# Side-chain requirements of an antibody against a mercury-binding protein

The site on the periplasmic mercury ion-binding protein of Pseudomonadota posed a mixed chemical problem: a binder had to cover aliphatic side chains on a helical face while accommodating the charges, hydroxyl groups and exposed loop backbone around them. Mutants of an antibody Fv were compared at this site. All structures and outcomes were predicted by computation, and none was tested experimentally.

Target sequence: MRKQLVLAMFLTLLSMSTWAASQTVTLSVPDMTCSACPITVKLALSKVEGVSQVSVSYPDREAVVTFDDALTSIEALTEATSDAGYPSTPTASEATPEGQ

Starting Fv: VH: EVQLVQSGAEVKKPGASVKVSCKASGYAFDVFPYHWVRQAPGQGLEWIGGIIPLLGSTVYRRKFQGRVTMTADTSTSTVYMELSSLRSEDTAVYYCARELGNAGAAVWGQGTLVTVSS VL: DVQVTQSPSSLSASVGDRVTITCRSSQSLEDEYGNITLSWYLHKPGKAPQLLIYEASKRASGVPDRFSGSGSGTDFTLTISSLQPEDFATYYCMQEKEDPRTFGQGTKVEIK

Predicted complex (target, then binder):
Amino acid sequence: MRKQLVLAMFLTLLSMSTWAASQTVTLSVPDMTCSACPITVKLALSKVEGVSQVSVSYPDREAVVTFDDALTSIEALTEATSDAGYPSTPTASEATPEGQ
Amino acid sequence: EVQLVQSGAEVKKPGASVKVSCKASGYAFDVFPYHWVRQAPGQGLEWIGGIIPLLGSTVYRRKFQGRVTMTADTSTSTVYMELSSLRSEDTAVYYCARELGNAGAAVWGQGTLVTVSS
Amino acid sequence: DVQVTQSPSSLSASVGDRVTITCRSSQSLEDEYGNITLSWYLHKPGKAPQLLIYEASKRASGVPDRFSGSGSGTDFTLTISSLQPEDFATYYCMQEKEDPRTFGQGTKVEIK
Repeated sequence: MRKQLVLAMFLTLLSMSTWAASQTVTLSVPDMTCSACPITVKLALSKVEGVSQVSVSYPDREAVVTFDDALTSIEALTEATSDAGYPSTPTASEATPEGQ
Repeated sequence: EVQLVQSGAEVKKPGASVKVSCKASGYAFDVFPYHWVRQAPGQGLEWIGGIIPLLGSTVYRRKFQGRVTMTADTSTSTVYMELSSLRSEDTAVYYCARELGNAGAAVWGQGTLVTVSS
Repeated sequence: DVQVTQSPSSLSASVGDRVTITCRSSQSLEDEYGNITLSWYLHKPGKAPQLLIYEASKRASGVPDRFSGSGSGTDFTLTISSLQPEDFATYYCMQEKEDPRTFGQGTKVEIK
């Protein structure tokens, strides 16, 4: 009786666990106006804990960042680019469930 | 405000080595390109090479290839330049510089005088 | 390698004069996106170099508006519209198109 209730409670707690959701955000980086600028932007974003992918488009002045929203936030990403001298603002974000 | 503080003046004999340090203040030390530039007495500015600390990638001007080594220590926010097999023509003030945003080398250290004499 | 050559090597001027320095590169400094990879520096004895102009025409932070840059392709100009006492220095252009980065030989601006 008690072992089954404890087991059911553990199974319920495990089933209430959500998969960490990854998000994809597009950051506008207007000051990325040199051909070498994308390197610094990519490095600054890539070192943020929870970031899994960074794609930088110099022609579009944009960075597309995939991150685990349990580990970091859009604000942490924009702070990282700002600290590197490339202030950014989000233009779009999507929840992208990696690994479903 | 970013600052670069370099190590003090050095006097060396021909054939010796010198290692100059450049300590950076401020955020995100390791994501910026750092450059080393020198000026010999009566001469113009001469680019020696650069390093991106996070990548450990280096590029050296050909005339210094084989004699220069650039390294970085992230734990102390310091870049280094070591020049070996010193000659009298290596007497110069050595500067470190960091890129800032989309501007080129916008932040400079105070310079380090290296004198090579017998 | 890209080479840059300045003209003149030196000049004498008075406070209030308009000063023009040219820089010519051995190849275009325009990158594939149309950015211009040329910077101008001021250097005084005993001081670190100071960035004045980047991308040929953009003033660095804190640089007075009497300094201006222009040019594209291979020909570039630094202009000081009204020379001040603190502007007597040696001026360098530097190309950032490719490594090795290269400086011009410098232009010394002296008191007449």

Residues were numbered sequentially along each chain rather than by an antibody convention, with "heavy" and "light" denoting the binder's chains. Each mutant was made from, and compared with, the baseline, meaning the best design up to that point.

## Light CDR1 and heavy CDR2

Binding was assessed for the light Tyr33→Phe mutant, which was predicted to bind less strongly than the baseline. The tyrosine had rested against target Tyr58, whereas the mutant could not be placed reliably on the target. Because phenylalanine kept the ring, the hydroxyl probably mattered, although the contacts identified no partner for it.

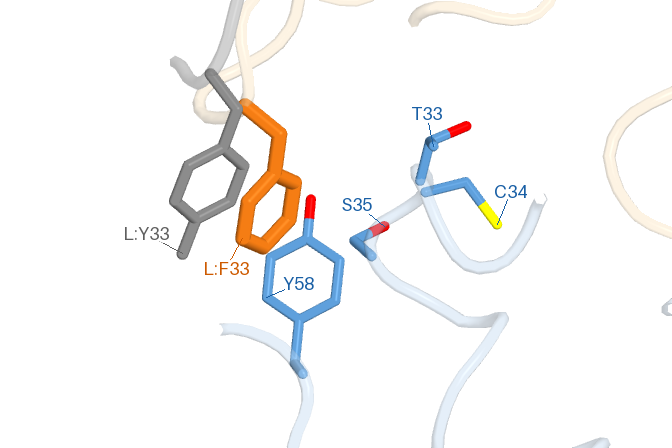
Light Tyr33→Phe near target Thr33, Ser35 and Tyr58, with the old binder overlaid on the new pose, the old side chain gray, the new one orange and target residues blue. Dashes in these pictures mark polar contacts in a single prediction; the text counts only contacts that most of the models share.

Bearing heavy Ile52→Val, the binder had about the same predicted affinity, and the baseline was kept. Both residues only grazed target Leu43, so the extra carbon of isoleucine appeared to contribute little.

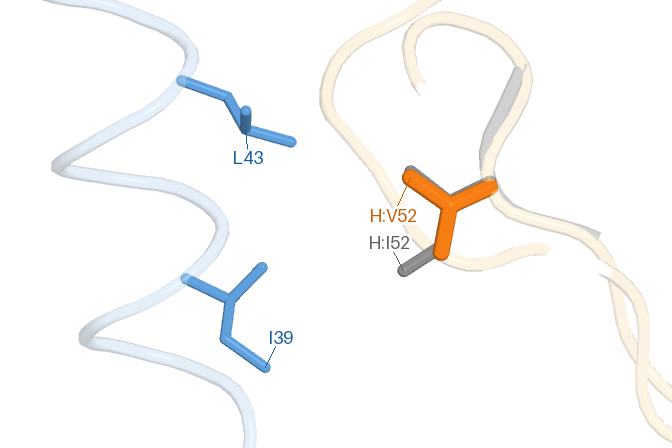
Heavy Ile52→Val beside target Ile39 and Leu43.

## Heavy CDR1 on the helical face

Following heavy Val31→Met, the binder was expected to hold the target less tightly. Valine had nestled against the helical target residues Thr40, Leu43 and Ala44, but methionine gave no dependable model of the complex. A long, flexible chain may have fitted this surface less well than a compact, branched one.

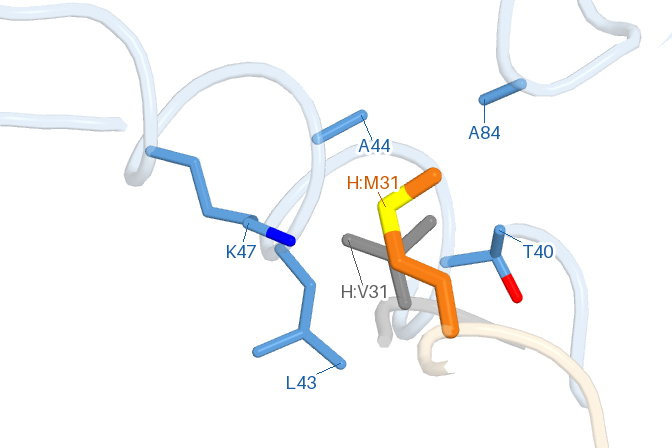
Heavy Val31→Met among target Thr40, Leu43, Ala44 and Lys47.

According to the model, heavy Val31→Ser likely diminished binding. Valine's contacts with the same helix gave way to an uncertain binding mode. Serine, though small, offered a hydroxyl in place of methyl groups, which suggested that the position needed nonpolar surface as well as modest size.

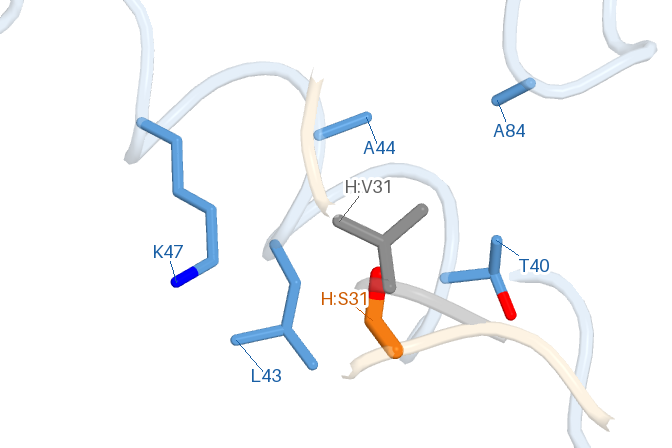
Heavy Val31→Ser among target Thr40, Leu43, Ala44 and Lys47.

## The loop around target Thr33

In the light Asn35→Trp mutant, the modelled association was about as strong as in the baseline, which was retained. Asparagine had hydrogen-bonded to the backbone of target Thr33, while tryptophan lay against target Tyr58 and Arg61. The broad indole surface plausibly compensated for the lost bond.

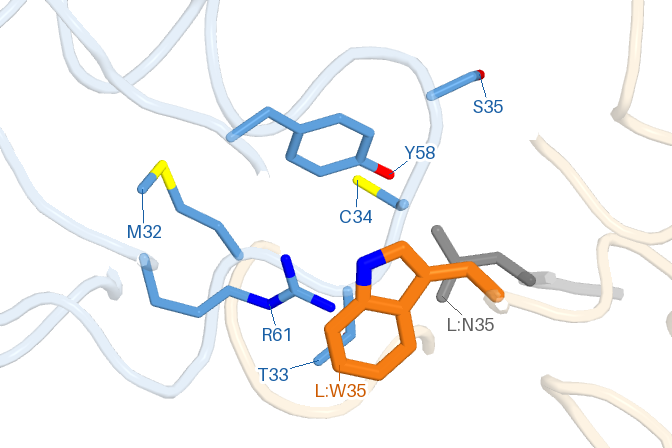
Light Asn35→Trp with target Thr33, Tyr58 and Arg61.

The binder was modified through heavy Asn102→Leu, and its computed affinity fell. Asparagine had touched target Asp31 and formed hydrogen bonds to that residue's backbone and to target Thr33. Leucine, similar in size but unable to make side-chain hydrogen bonds, left the complex poorly defined, pointing to a role for the amide.

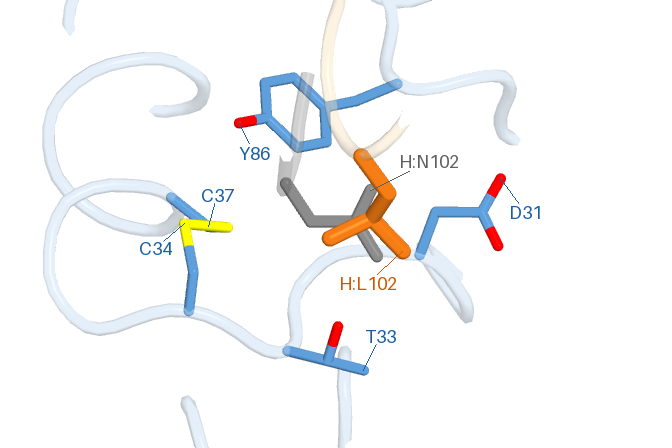
Heavy Asn102→Leu with target Asp31, Thr33 and Tyr86.

## The helix bearing target Leu43 and Lys47

When heavy Leu55→Phe was assessed, the mutant was predicted to bind less strongly than the baseline. Leucine had made a hydrophobic contact with target Leu43, and no trustworthy arrangement emerged with phenylalanine. Since both are nonpolar, the bulk or flatness of the ring was the likelier difficulty.

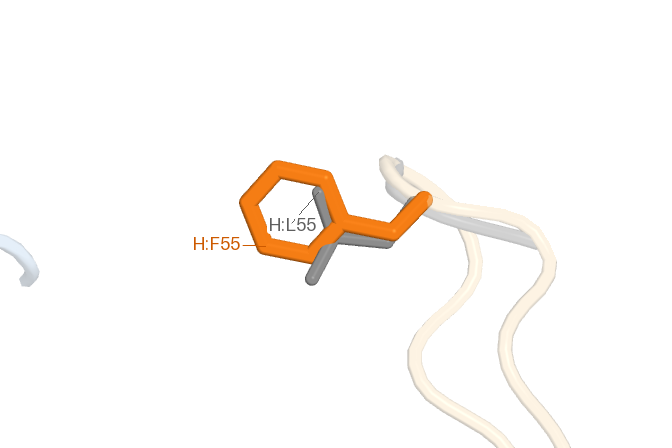
Heavy Leu55→Phe, with the old binder overlaid on the new pose and no target residue near enough to be drawn.

Carrying heavy Val31→Tyr, the binder bound less strongly in the model. Its position on the target became uncertain, perhaps because the phenol ring needed more room than valine had occupied beside target Thr40, Leu43 and Ala44.

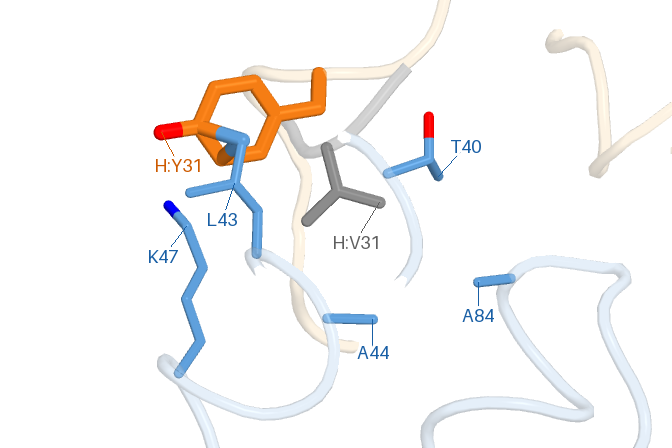
Heavy Val31→Tyr among target Thr40, Leu43, Ala44 and Ala84.

After heavy Asp30→Trp, the binder was expected to bind less tightly. Aspartate had formed a salt bridge with target Lys47, whereas the mutant yielded no reliable contacts. Loss of the complementary charge was a reasonable explanation, although the added bulk could also have contributed.

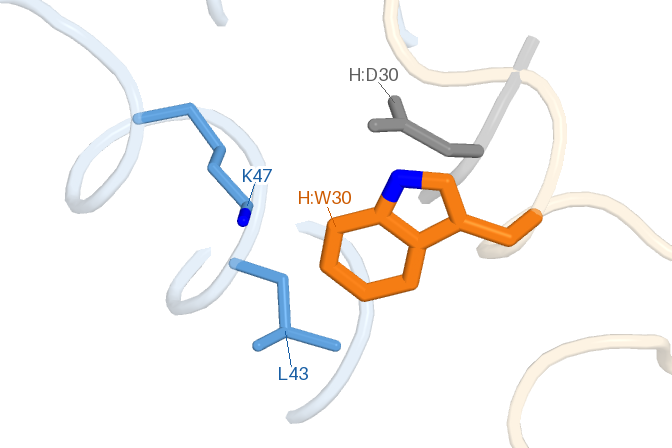
Heavy Asp30→Trp beside target Leu43 and Lys47.

The model indicated that heavy Val31→His likely weakened binding. Valine's fit against the helix was replaced by an unresolved interface. Taken with methionine, serine and tyrosine, this polar ring implied a preference for a side chain both small and hydrophobic.

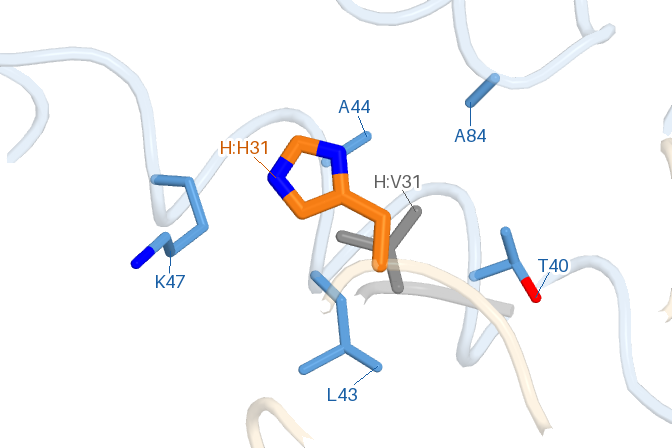
Heavy Val31→His among target Thr40, Leu43, Ala44 and Lys47.

In the heavy Leu55→Ile mutant, predicted binding was stronger, and this design became the baseline. Isoleucine met target Leu43 just as leucine had. Moving the branch closer to the backbone may have improved the fit without adding volume, but the contacts alone did not distinguish the isomers.

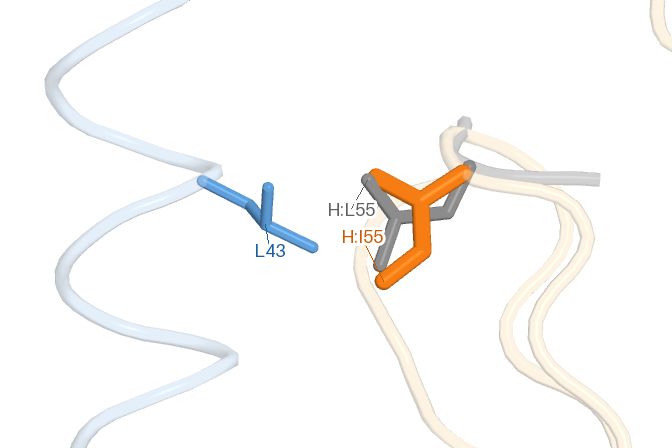
Heavy Leu55→Ile beside target Leu43.

## Heavy CDR1 and CDR3 near target Thr40 and Tyr86

The binder was next altered through heavy Pro33→Leu, and its computed affinity rose sharply, so the mutation was carried forward with heavy Ile55. Proline had only brushed target Thr40, and leucine made no persistent target contact, leaving the gain unexplained by direct interactions. Removing proline's backbone constraint, or improving packing within the antibody, may have helped position the neighbouring heavy CDR1 residues.

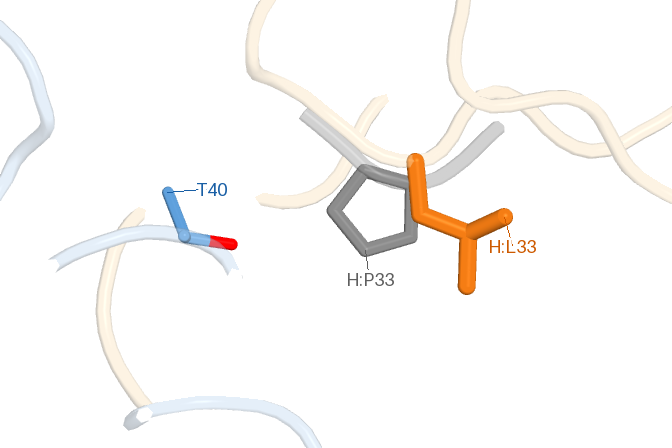
Heavy Pro33→Leu near target Thr40.

On assessment, the heavy Gly101→Leu mutant was predicted to bind far less strongly than this new baseline. The glycine backbone had hydrogen-bonded to target Tyr86, but with leucine the complex could not be modelled with confidence. A side chain here may have crowded the interface or disfavored a loop shape accessible to glycine.

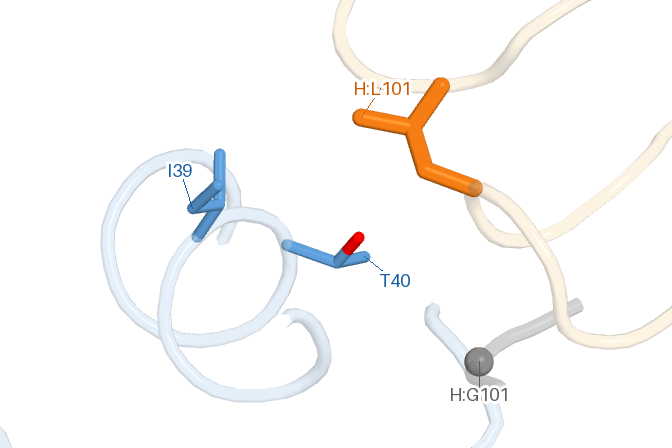
Heavy Gly101→Leu near target Ile39 and Thr40, with the old binder overlaid on the new pose.

With heavy Glu99→Asn, the binder was predicted to bind more strongly, and the mutation joined the baseline. Both residues made only marginal contact with target Ala36, but a backbone hydrogen bond appeared elsewhere, between light Glu96 and target Ser35. The shorter, neutral side chain may have let the target loop settle closer, or avoided the cost of partly burying a charge.

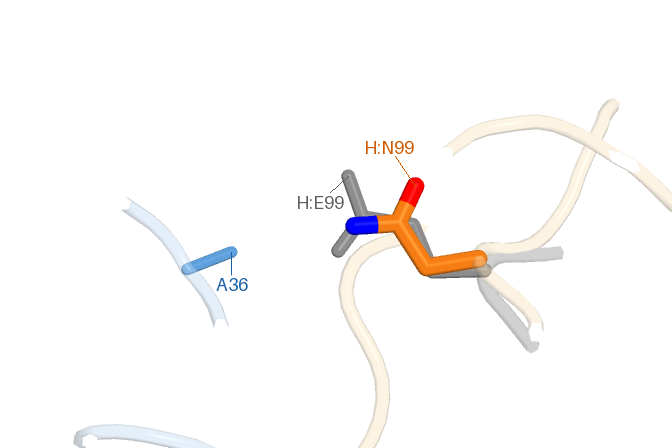
Heavy Glu99→Asn near target Ala36.

Following heavy Gly101→Gln, the binder was expected to bind far less tightly. Glutamine kept the backbone bond to target Tyr86 and added contact with target Gly85. Elsewhere, heavy Ala28 reached target Asp83 and Ala84, and light Asp31 gained a hydrogen bond to target Ser35. However, packing was lost between heavy Asp30 and target Lys47, heavy Ile55 and target Leu43, and heavy Asn102 and target Asp31. Accommodating a side chain apparently shifted the interface, at a cost the new contacts did not repay.

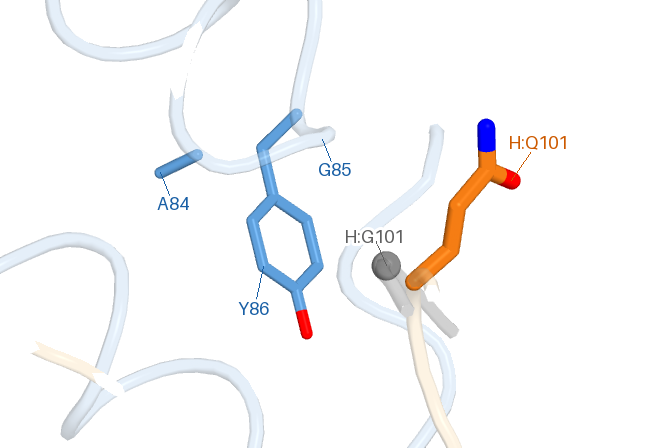
Heavy Gly101→Gln with target Ala84, Gly85 and Tyr86.

By the model's account, heavy Asn102→Asp likely diminished binding greatly. In the baseline, asparagine lay against target Asp31 and hydrogen-bonded to target Thr33; the mutant had no well-defined placement. Aspartate preserved the shape but removed the side-chain hydrogen-bond donor, as leucine had, and its charge was probably also repelled by target Asp31.

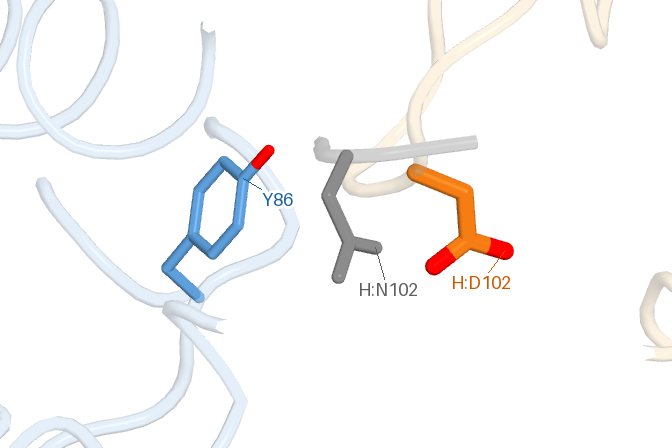
Heavy Asn102→Asp near target Tyr86, with the old binder overlaid on the new pose.

## The interface as a whole

The best design carried heavy Pro33→Leu + Leu55→Ile + Glu99→Asn. It was predicted to bind far better than the starting Fv, and its interface was modelled with confidence.

Final Fv: VH: EVQLVQSGAEVKKPGASVKVSCKASGYAFDVFLYHWVRQAPGQGLEWIGGIIPLIGSTVYRRKFQGRVTMTADTSTSTVYMELSSLRSEDTAVYYCARNLGNAGAAVWGQGTLVTVSS VL: DVQVTQSPSSLSASVGDRVTITCRSSQSLEDEYGNITLSWYLHKPGKAPQLLIYEASKRASGVPDRFSGSGSGTDFTLTISSLQPEDFATYYCMQEKEDPRTFGQGTKVEIK

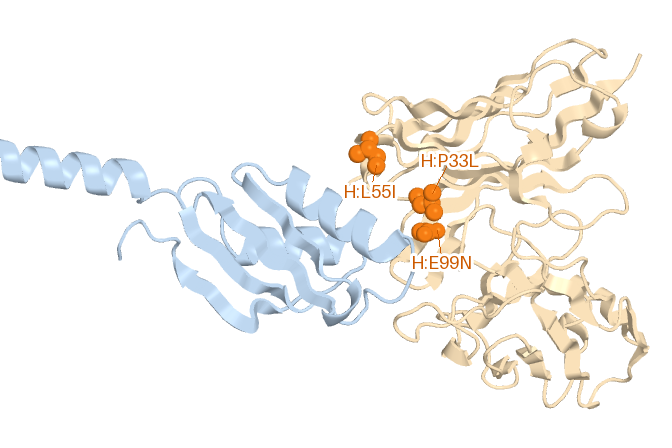
The whole final complex, with the target pale blue, the binder pale orange and the side chains that differ from the start as orange spheres.

On the helical face, the predictions favored compact aliphatic side chains around target Leu43, namely heavy Val31 and Ile55, with an acidic heavy Asp30 opposite target Lys47. Heavy Tyr27, Phe32 and Leu54 also covered the helices, although they were not varied. At the target's loops, the preferred residues were heavy Gly101, whose backbone reached target Tyr86, and the neutral amide of heavy Asn102 beside target Asp31 and Thr33. Tyrosine was favored at light position 33, against target Tyr58 and Pro59, amid hydrogen bonds from light Asp31, Asn35, Glu55 and Glu96.

Positions with little direct contact also mattered, leucine being preferred to proline at heavy 33 and asparagine to glutamate at heavy 99. Heavy 52 tolerated valine, and the contacting light 35 tolerated tryptophan. The predictions argued against longer, polar or aromatic replacements at heavy 31, aromatic bulk at heavy 30 or 55, and loss of the hydroxyl at light 33 or the amide at heavy 102. They argued most strongly against a sizeable side chain at heavy 101 or a negative charge at heavy 102.